The target is 5-formyltetrahydrofolate cyclo-ligase from Rhodoluna.

Target sequence: MVHDGKISAMDELGVAGQKQLLRAALKAKRLAREYNPEEASNLNIHLAELCLANGVSRIACYLAFGTEPDTELFIDWALDNHIEVLLPVSSRDGTLDWVAFDGTTQEGIFGFPEASGVTVEPNNLDLVVVPALAVDQFGMRLGKGKGFYDRALPKFNPLPPVVAVIFDEELLDSIPSESHDHPIDAAITPSGIKHFTQRLK

Starting minibinder sequence: MDELYREYARRFRDWLRERGLEDRFRGMYDNFLRDLRRFRDASGREEPNRRDRRDFRLELDWFQRHTAARAGLDDRFDR

Predicted starting complex, target first:
């Protein structure tokens, strides 16, 4: 941003540096959040309504970690409604394997709970629900910066609609972006659904 | 419901104690207890149902995750 003919400190960082500062700010805001059970309930309601409206039967999702928005109510709902849920398990090489979630967890390779289940290929999915720190009005997603989902999404075949789960304040006006980035299909917040494409009802 | 409240109060206290975080996160523990009392009081039931048990489990999970994040215990697992 230039106000008086001088380049701001933000402009000097480039896109990657601007993203890093934004991630740090968003992570700090999440650390300060207090528990709000209505947010978890509302996220479940919106995700469930999206699934019903789109007739989904096989999805990829995630178990919340750290300060991520809670997805467990939705996952429980999905299993109760006979939707197959694939959850990621991490490996040391930075890739994600996918398991057909059986409703139980076990200790993962990093010493925290991970989903139990049979390892499966993430093909022919109706929907993928991904974590994000923010999404903008154009459907650009800001992840935590490790690239796990950037590497995982090409393995979905065909690529299903992609939905990110964020908090209300994390739907931003714009995110620093590269010219070749593709929008996700929707963002879910406690307040509702923001659609960016026509792939979801 | 009283028995479920006491169980989960004990679970979070023990989780904090095992990690040496009890004194540092006293405020987090107090907030957890306040929320559990609100859940119990709002239910009006003597015996917890499946939804009550799930709600208590989700709240414990949230508080453990956020405490671990604030304590820097989980920074290797960013995605």
């Amino acid at each position: 941003m230039v106000h008086d003919g001088k380049i701001s400190a933000m402009d000097e960082l480039g896109v990657a540096g601007q993203k890093q500062l934004l991630r740090a700010a968003l992570k700090a805001k999440r650390l300060a959040r207090e528990y709000n059970p209505e947010e978890a309930s509302n996220l479940n309601i919106h995700l469930a309504e999206l699934c019903l409206a789109n007739g989904v039967s096989r999805i990829a999702c995630y178990l919340a970690f750290g300060t991520e928005p809670d997805t467990e109510l939705f996952i429980d709902w999905a299993l109760d409604n006979h939707i197959e849920v694939l959850l990621p398990v991490s490996s040391r090489d930075g890739t994600l394997d996918w398991v057909a979630f059986d409703g139980t967890t076990q200790e993962g390779i990093f010493g925290f709970p991970e989903a139990s289940g049979v390892t499966v290929e993430p093909n022919n999915l109706d929907l993928v629900v991904v974590p994000a720190l923010a999404v903008d009005q154009f459907g650009m997603r800001l992840g935590k910066g490790k690239g796990f989902y950037d590497r995982a999404l090409p393995k979905f075949n065909p690529l299903p609609p992609v939905v990110a789960v964020i908090f209300d304040e994390e739907l931003l006006d714009s995110i620093p972006s590269e010219s070749h980035d593709h929008p996700i299909d929707a963002a879910i917040t406690p307040s509702g659904i923001k659609h960016f494409t026509q792939r979801l009802k | 419901m009283d028995e479920l409240y006491r169980e989960y109060a004990r679970r979070f206290r023990d989780w904090l104690r095992e990690r040496g975080l009890e004194d540092r996160f006293r405020g987090m523990y107090d907030n957890f207890l306040r929320d559990l009392r609100r859940f119990r009081d709002a239910s009006g039931r003597e015996e917890p149902n499946r939804r009550d048990r799930r709600d208590f489990r989700l709240e414990l999970d949230w508080f453990q995750r956020h405490t671990a994040a604030r304590a820097g215990l989980d920074d290797r697992f960013d995605r």

Every structure and effect described here is computed by a prediction model rather than measured.

## Mutant 1: R65Y

What does R65Y do in helix 3 of the starting binder, our first reference? It is predicted to weaken binding greatly. R65 rests against target A64, F65 and G66 and hydrogen-bonds to the backbone of G66 and E68. The mutant cannot be placed reliably, perhaps because tyrosine cannot reproduce those bonds.

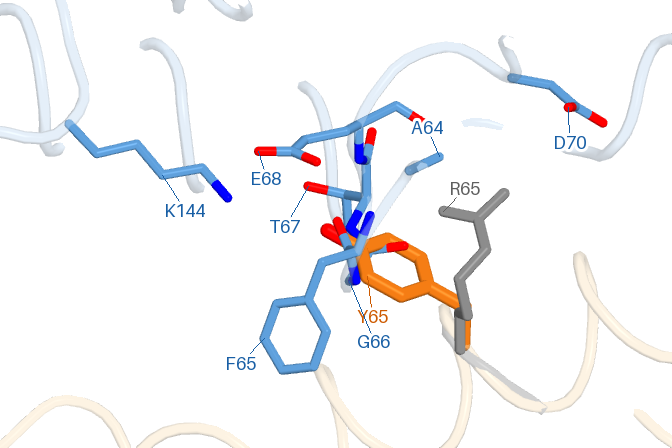
R65Y on the reference pose near target F65, G66 and E68, with the old side chain gray, the new one orange and target residues blue. Each close-up shows one of several predicted models, with close polar atoms joined by dashes; a bond that most other predictions lack is treated as absent in the text.

## Mutant 2: F39Y

Does adding a hydroxyl in helix 2 matter? F39Y is expected to be a much stronger binder and becomes the reference. F39 touches target Y35 and P37, whereas Y39 has no consistent partner, so the contacts do not explain the gain.

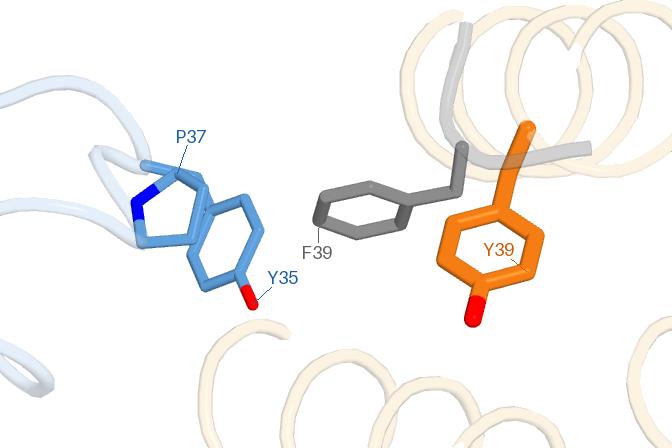
F39Y beside target Y35 and P37.

## Mutant 3: D74Y

How does D74Y fare in the binder's terminal loop? It is predicted to strengthen binding and joins F39Y in the reference. Aspartate meets only target F65, while tyrosine also reaches G66 and F112. A ring probably suits this aromatic patch better than a small, charged group.

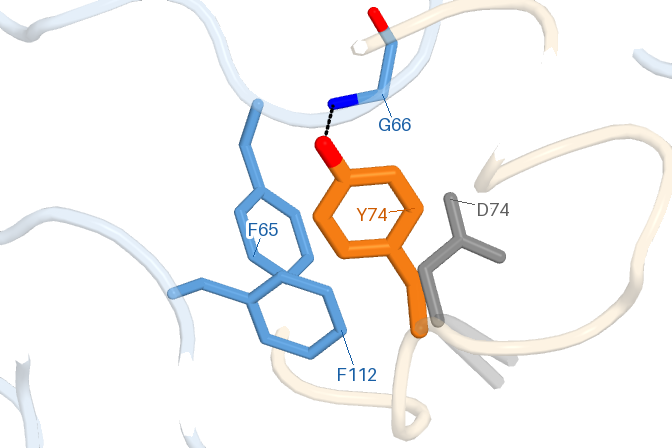
D74Y with target F65, G66 and F112.

## Mutant 4: D75V

What about D75V, one step along the loop? This mutant is predicted to bind far more weakly. D75 has no persistent target contact, yet valine leaves the binding mode uncertain. The contacts offer no explanation.

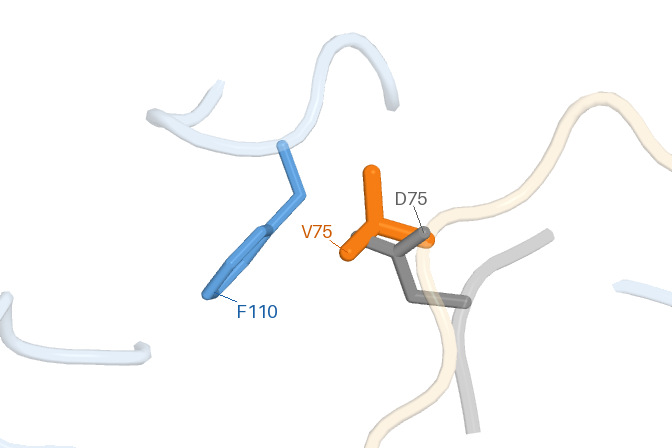
D75V near target F110.

## Mutant 5: W62R+L73W

What happens when helix 3 gives up a tryptophan and the loop receives one? W62R+L73W is expected to be a much weaker binder. In the reference, W62 lies along target R33, E34 and Y35, and binder L73 touches target F112. The mutant has no dependable placement, and either lost ring packing or added loop bulk could be responsible.

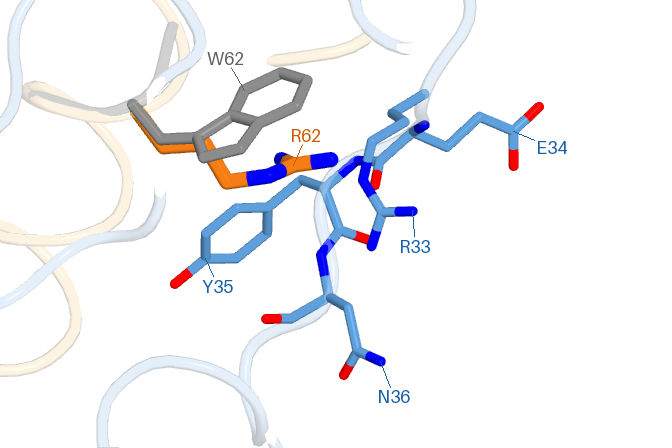
W62R overlaid on the reference pose by target R33, E34 and Y35.

## Mutant 6: L73F

Does L73F in the loop make a difference? Predicted binding is about the same, and the reference keeps leucine. Phenylalanine gives up leucine's contact with target F112, suggesting that this contact contributes little.

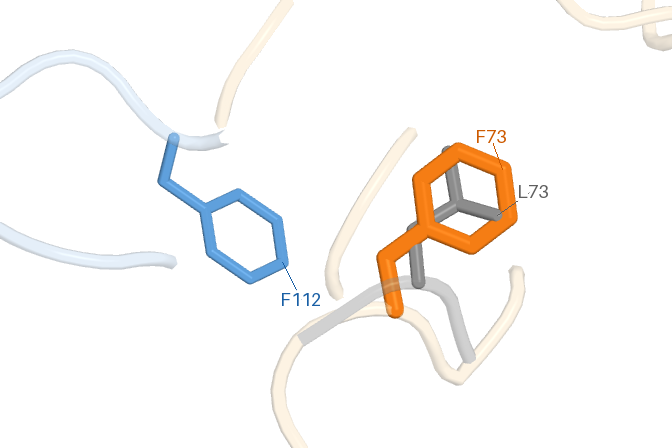
L73F near target F112.

## Mutant 7: Y74D+F77D

What follows when two loop rings become aspartates? Y74D+F77D is predicted to weaken binding sharply. Position 74 keeps target F65 but loses G66 and F112, while position 77 moves from target F110 to K146. Binder D78 also leaves target K144. Reduced aromatic packing may outweigh the new contacts of binder A68 and R76 with target F112 and F65, respectively.

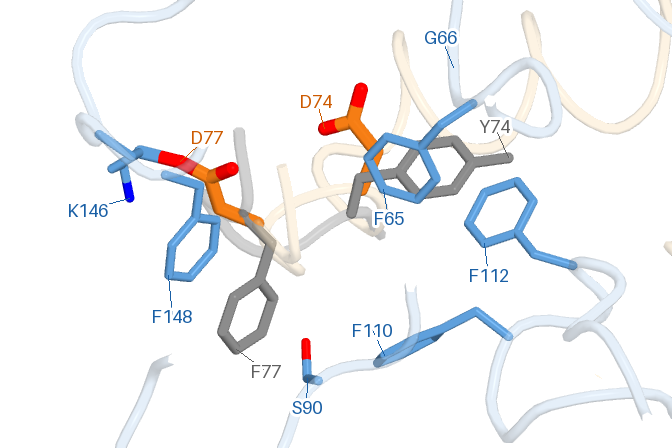
Y74D+F77D among target F65, F110, F112 and K146.

## Mutant 8: R79V

How does the binder's last residue respond to R79V? The mutant is predicted to bind more weakly. R79 forms a salt bridge with target E68, hydrogen-bonds to the L63 backbone and touches F65. Short, uncharged valine keeps none of these, which likely explains the loss.

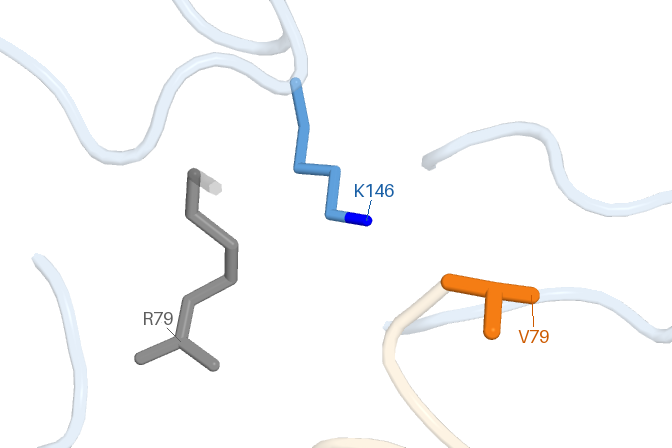
R79V near target K146, with the reference overlaid on the mutant pose.

## Mutant 9: R70V

What does the same exchange do in helix 3? R70V is expected to be a far weaker binder. R70 hydrogen-bonds to the target backbone at L31 and R33, which valine's side chain cannot do. The binder adopts a different pose with V70 against target W77, suggesting that arginine helps fix its orientation.

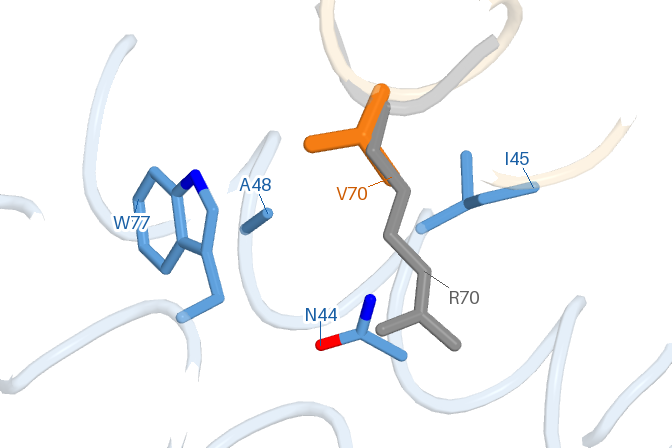
R70V by target I45, A48 and W77, with the reference overlaid on the mutant pose.

## Mutant 10: F77D

What does F77D do alone? It is predicted to leave binding essentially unchanged and is not kept. This loop residue trades target F110 for K144 and K146, whose positive charges may compensate. Binder Y74 loses target G66, and binder D78 loses target K144. The large loss in mutant 7 therefore seems to require Y74D, possibly amplified by the pairing.

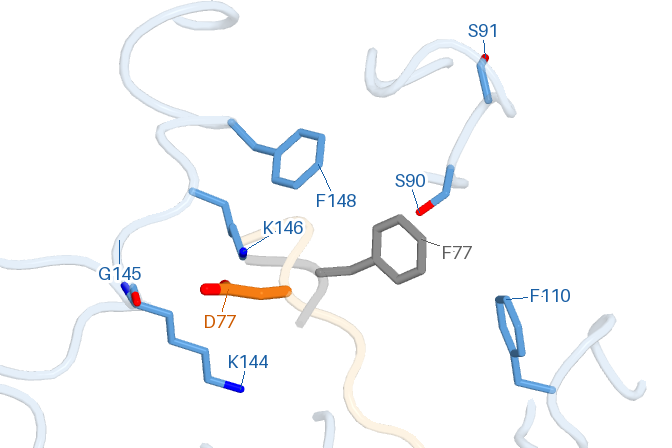
F77D with target F110, K144 and K146.

## Mutant 11: Y74F+R79E

How does Y74F+R79E affect the loop? The pair is predicted to weaken binding. F74 retains target F65 and F112 but not G66, while E79 exchanges arginine's contacts for target F148. Losing the salt bridge to target E68 is a plausible cause, as with R79V, although Y74F may contribute.

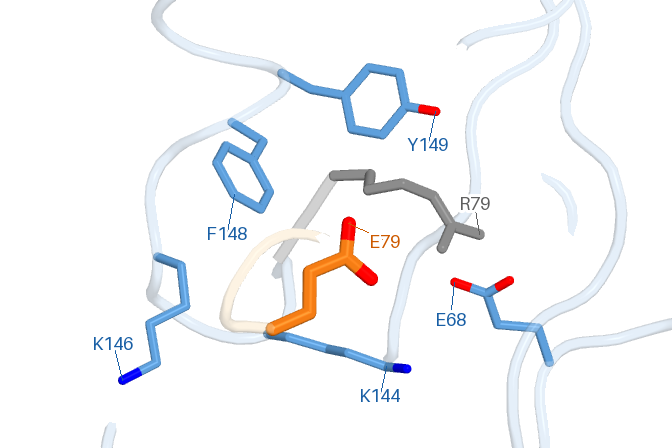
R79E near target E68 and F148, with the reference overlaid on the mutant pose.

## Mutant 12: D75M+R79Y

What if two charged loop residues become neutral? D75M+R79Y is predicted to bind much more weakly. Position 75 has no regular target partner before or after. Y79 only grazes target F148, without arginine's bonds to L63 and E68. Both positions are sensitive in earlier mutants, so either could be responsible.

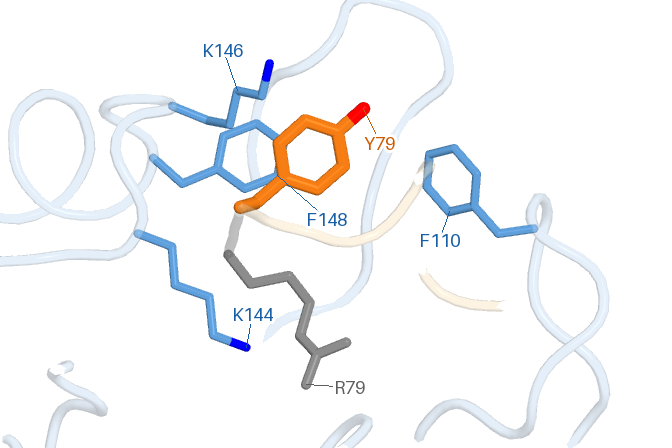
R79Y near target K144, K146 and F148, with the reference overlaid on the mutant pose.

## Mutant 13: T67E+Y74D

Where does T67E+Y74D stand? It is expected to be a weaker binder. Position 67 in helix 3 holds no lasting contact either way, and loop residue D74 reaches only target F65. Binder A68 gains target F112, while binder R65 loses a salt bridge to target D70. Undoing D74Y could account for the decline by itself.

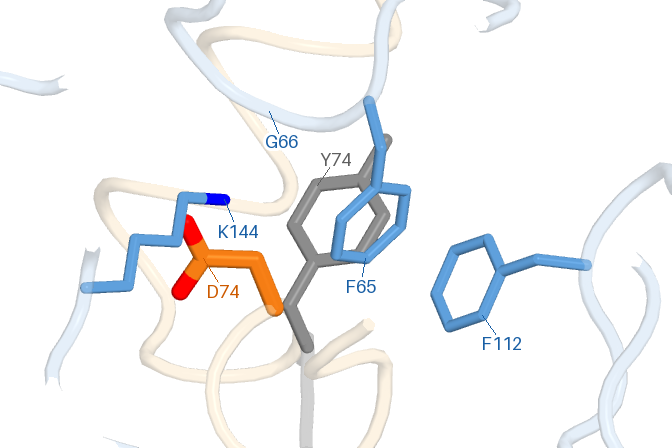
Y74D beside target F65, G66 and F112.

## Mutant 14: R65M+R76K

What comes of replacing two arginines with R65M+R76K? Binding is predicted to weaken greatly, and no reliable pose emerges. R76 in the loop has no stable target partner, whereas R65 bonds to the target's G66 and E68 backbone and pairs with D70. Methionine cannot supply these interactions, so R65M is the likelier cause, though it is not tested alone.

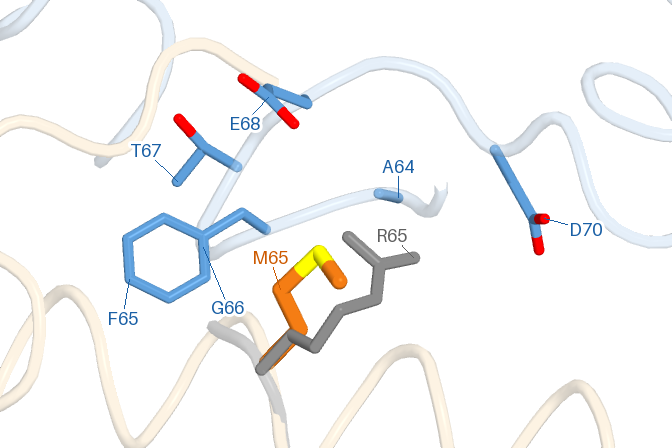
R65M overlaid on the reference pose by target G66, E68 and D70.

## Mutant 15: F77L

How does leucine compare at loop position 77? F77L is predicted to bind about as tightly as the reference, which stays unchanged. Leucine keeps target F110 and adds F65 and F112. Together with F77D, this suggests that the position needs no ring.

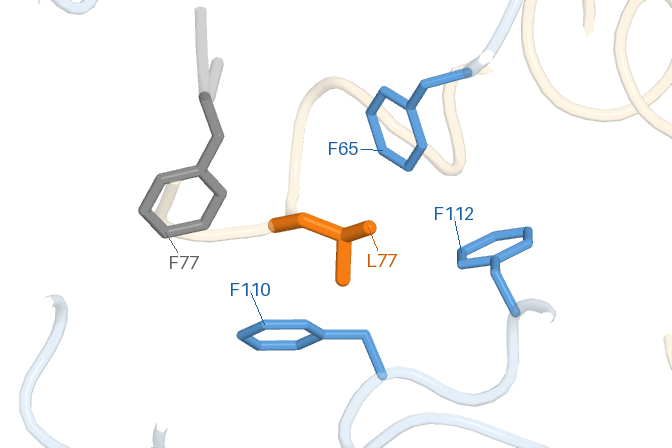
F77L by target F65, F110 and F112, with the reference overlaid on the mutant pose.

## Mutant 16: E59A+D61R

What results from replacing two acids in helix 3? E59A+D61R is predicted to bind more tightly and becomes the reference. D61 sits near the like charges of target D70 and E72, whereas R61 forms a salt bridge with E72 and a hydrogen bond with target T105. Position 59 still touches target Y35, now joined by binder D35. Turning repulsion into attraction probably helps, but neither substitution is isolated.

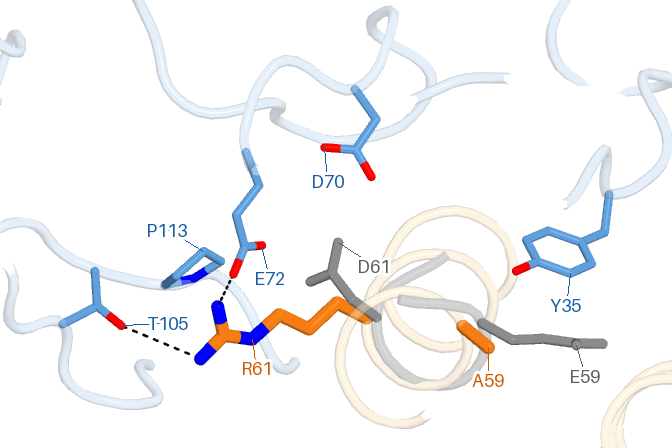
E59A+D61R with target Y35, D70, E72 and T105.

## Mutant 17: D35H

What is the effect of D35H in helix 2? The mutant is expected to be a much weaker binder. Both side chains touch target Y35. Elsewhere, binder Y74 loses target G66, and binder R79 gains a backbone-to-backbone hydrogen bond with target K144. These small shifts do not explain so large a loss.

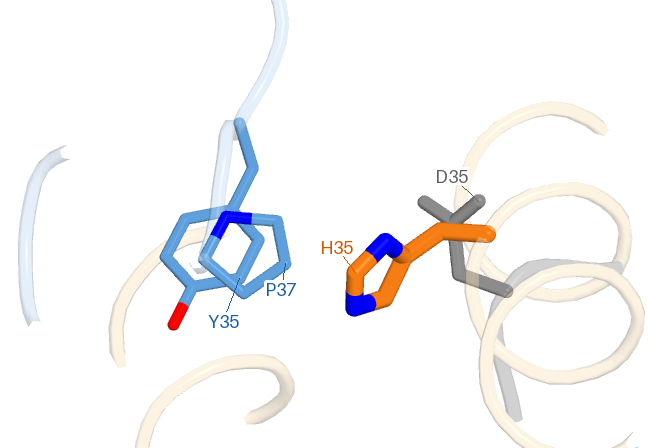
D35H beside target Y35 and P37.

## What the predictions favor

The best design overall is mutant 16, carrying F39Y+E59A+D61R+D74Y. Its interface is modelled with confidence, and it is predicted to bind far more tightly than the start.

Final sequence: MDELYREYARRFRDWLRERGLEDRFRGMYDNFLRDLRRYRDASGREEPNRRDRRDFRLALRWFQRHTAARAGLYDRFDR

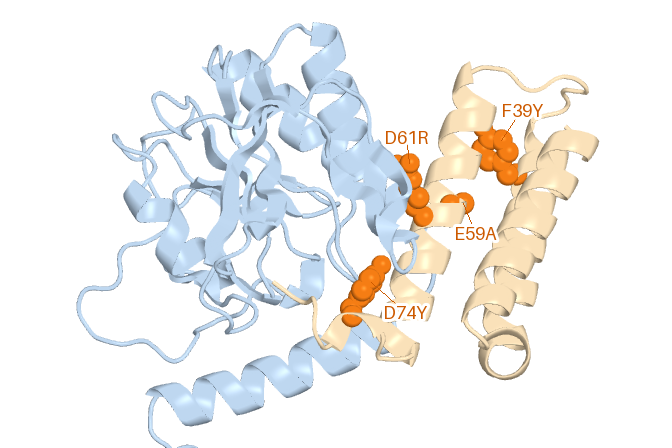
The final complex, with the target pale blue, the binder pale orange and side chains that differ from the start as orange spheres.

The predictions favor arginine at binder positions 65, 70 and 79, where it reaches the target's backbone and, at 79, the acid E68. They also favor R61 over an acid facing target E72, at least alongside A59. Position 74 prefers tyrosine to aspartate against target F65 and F112. Binder W62 and F63 cover target Y35, although neither is tested alone.

Binder Y39, D35 and D75 are preferred for reasons the contacts leave unclear, while position 73 tolerates phenylalanine and position 77 tolerates leucine or aspartate. The predictions argue against replacing the backbone-binding arginines, returning an acid to position 74, or assuming that a residue without target contacts is free to change.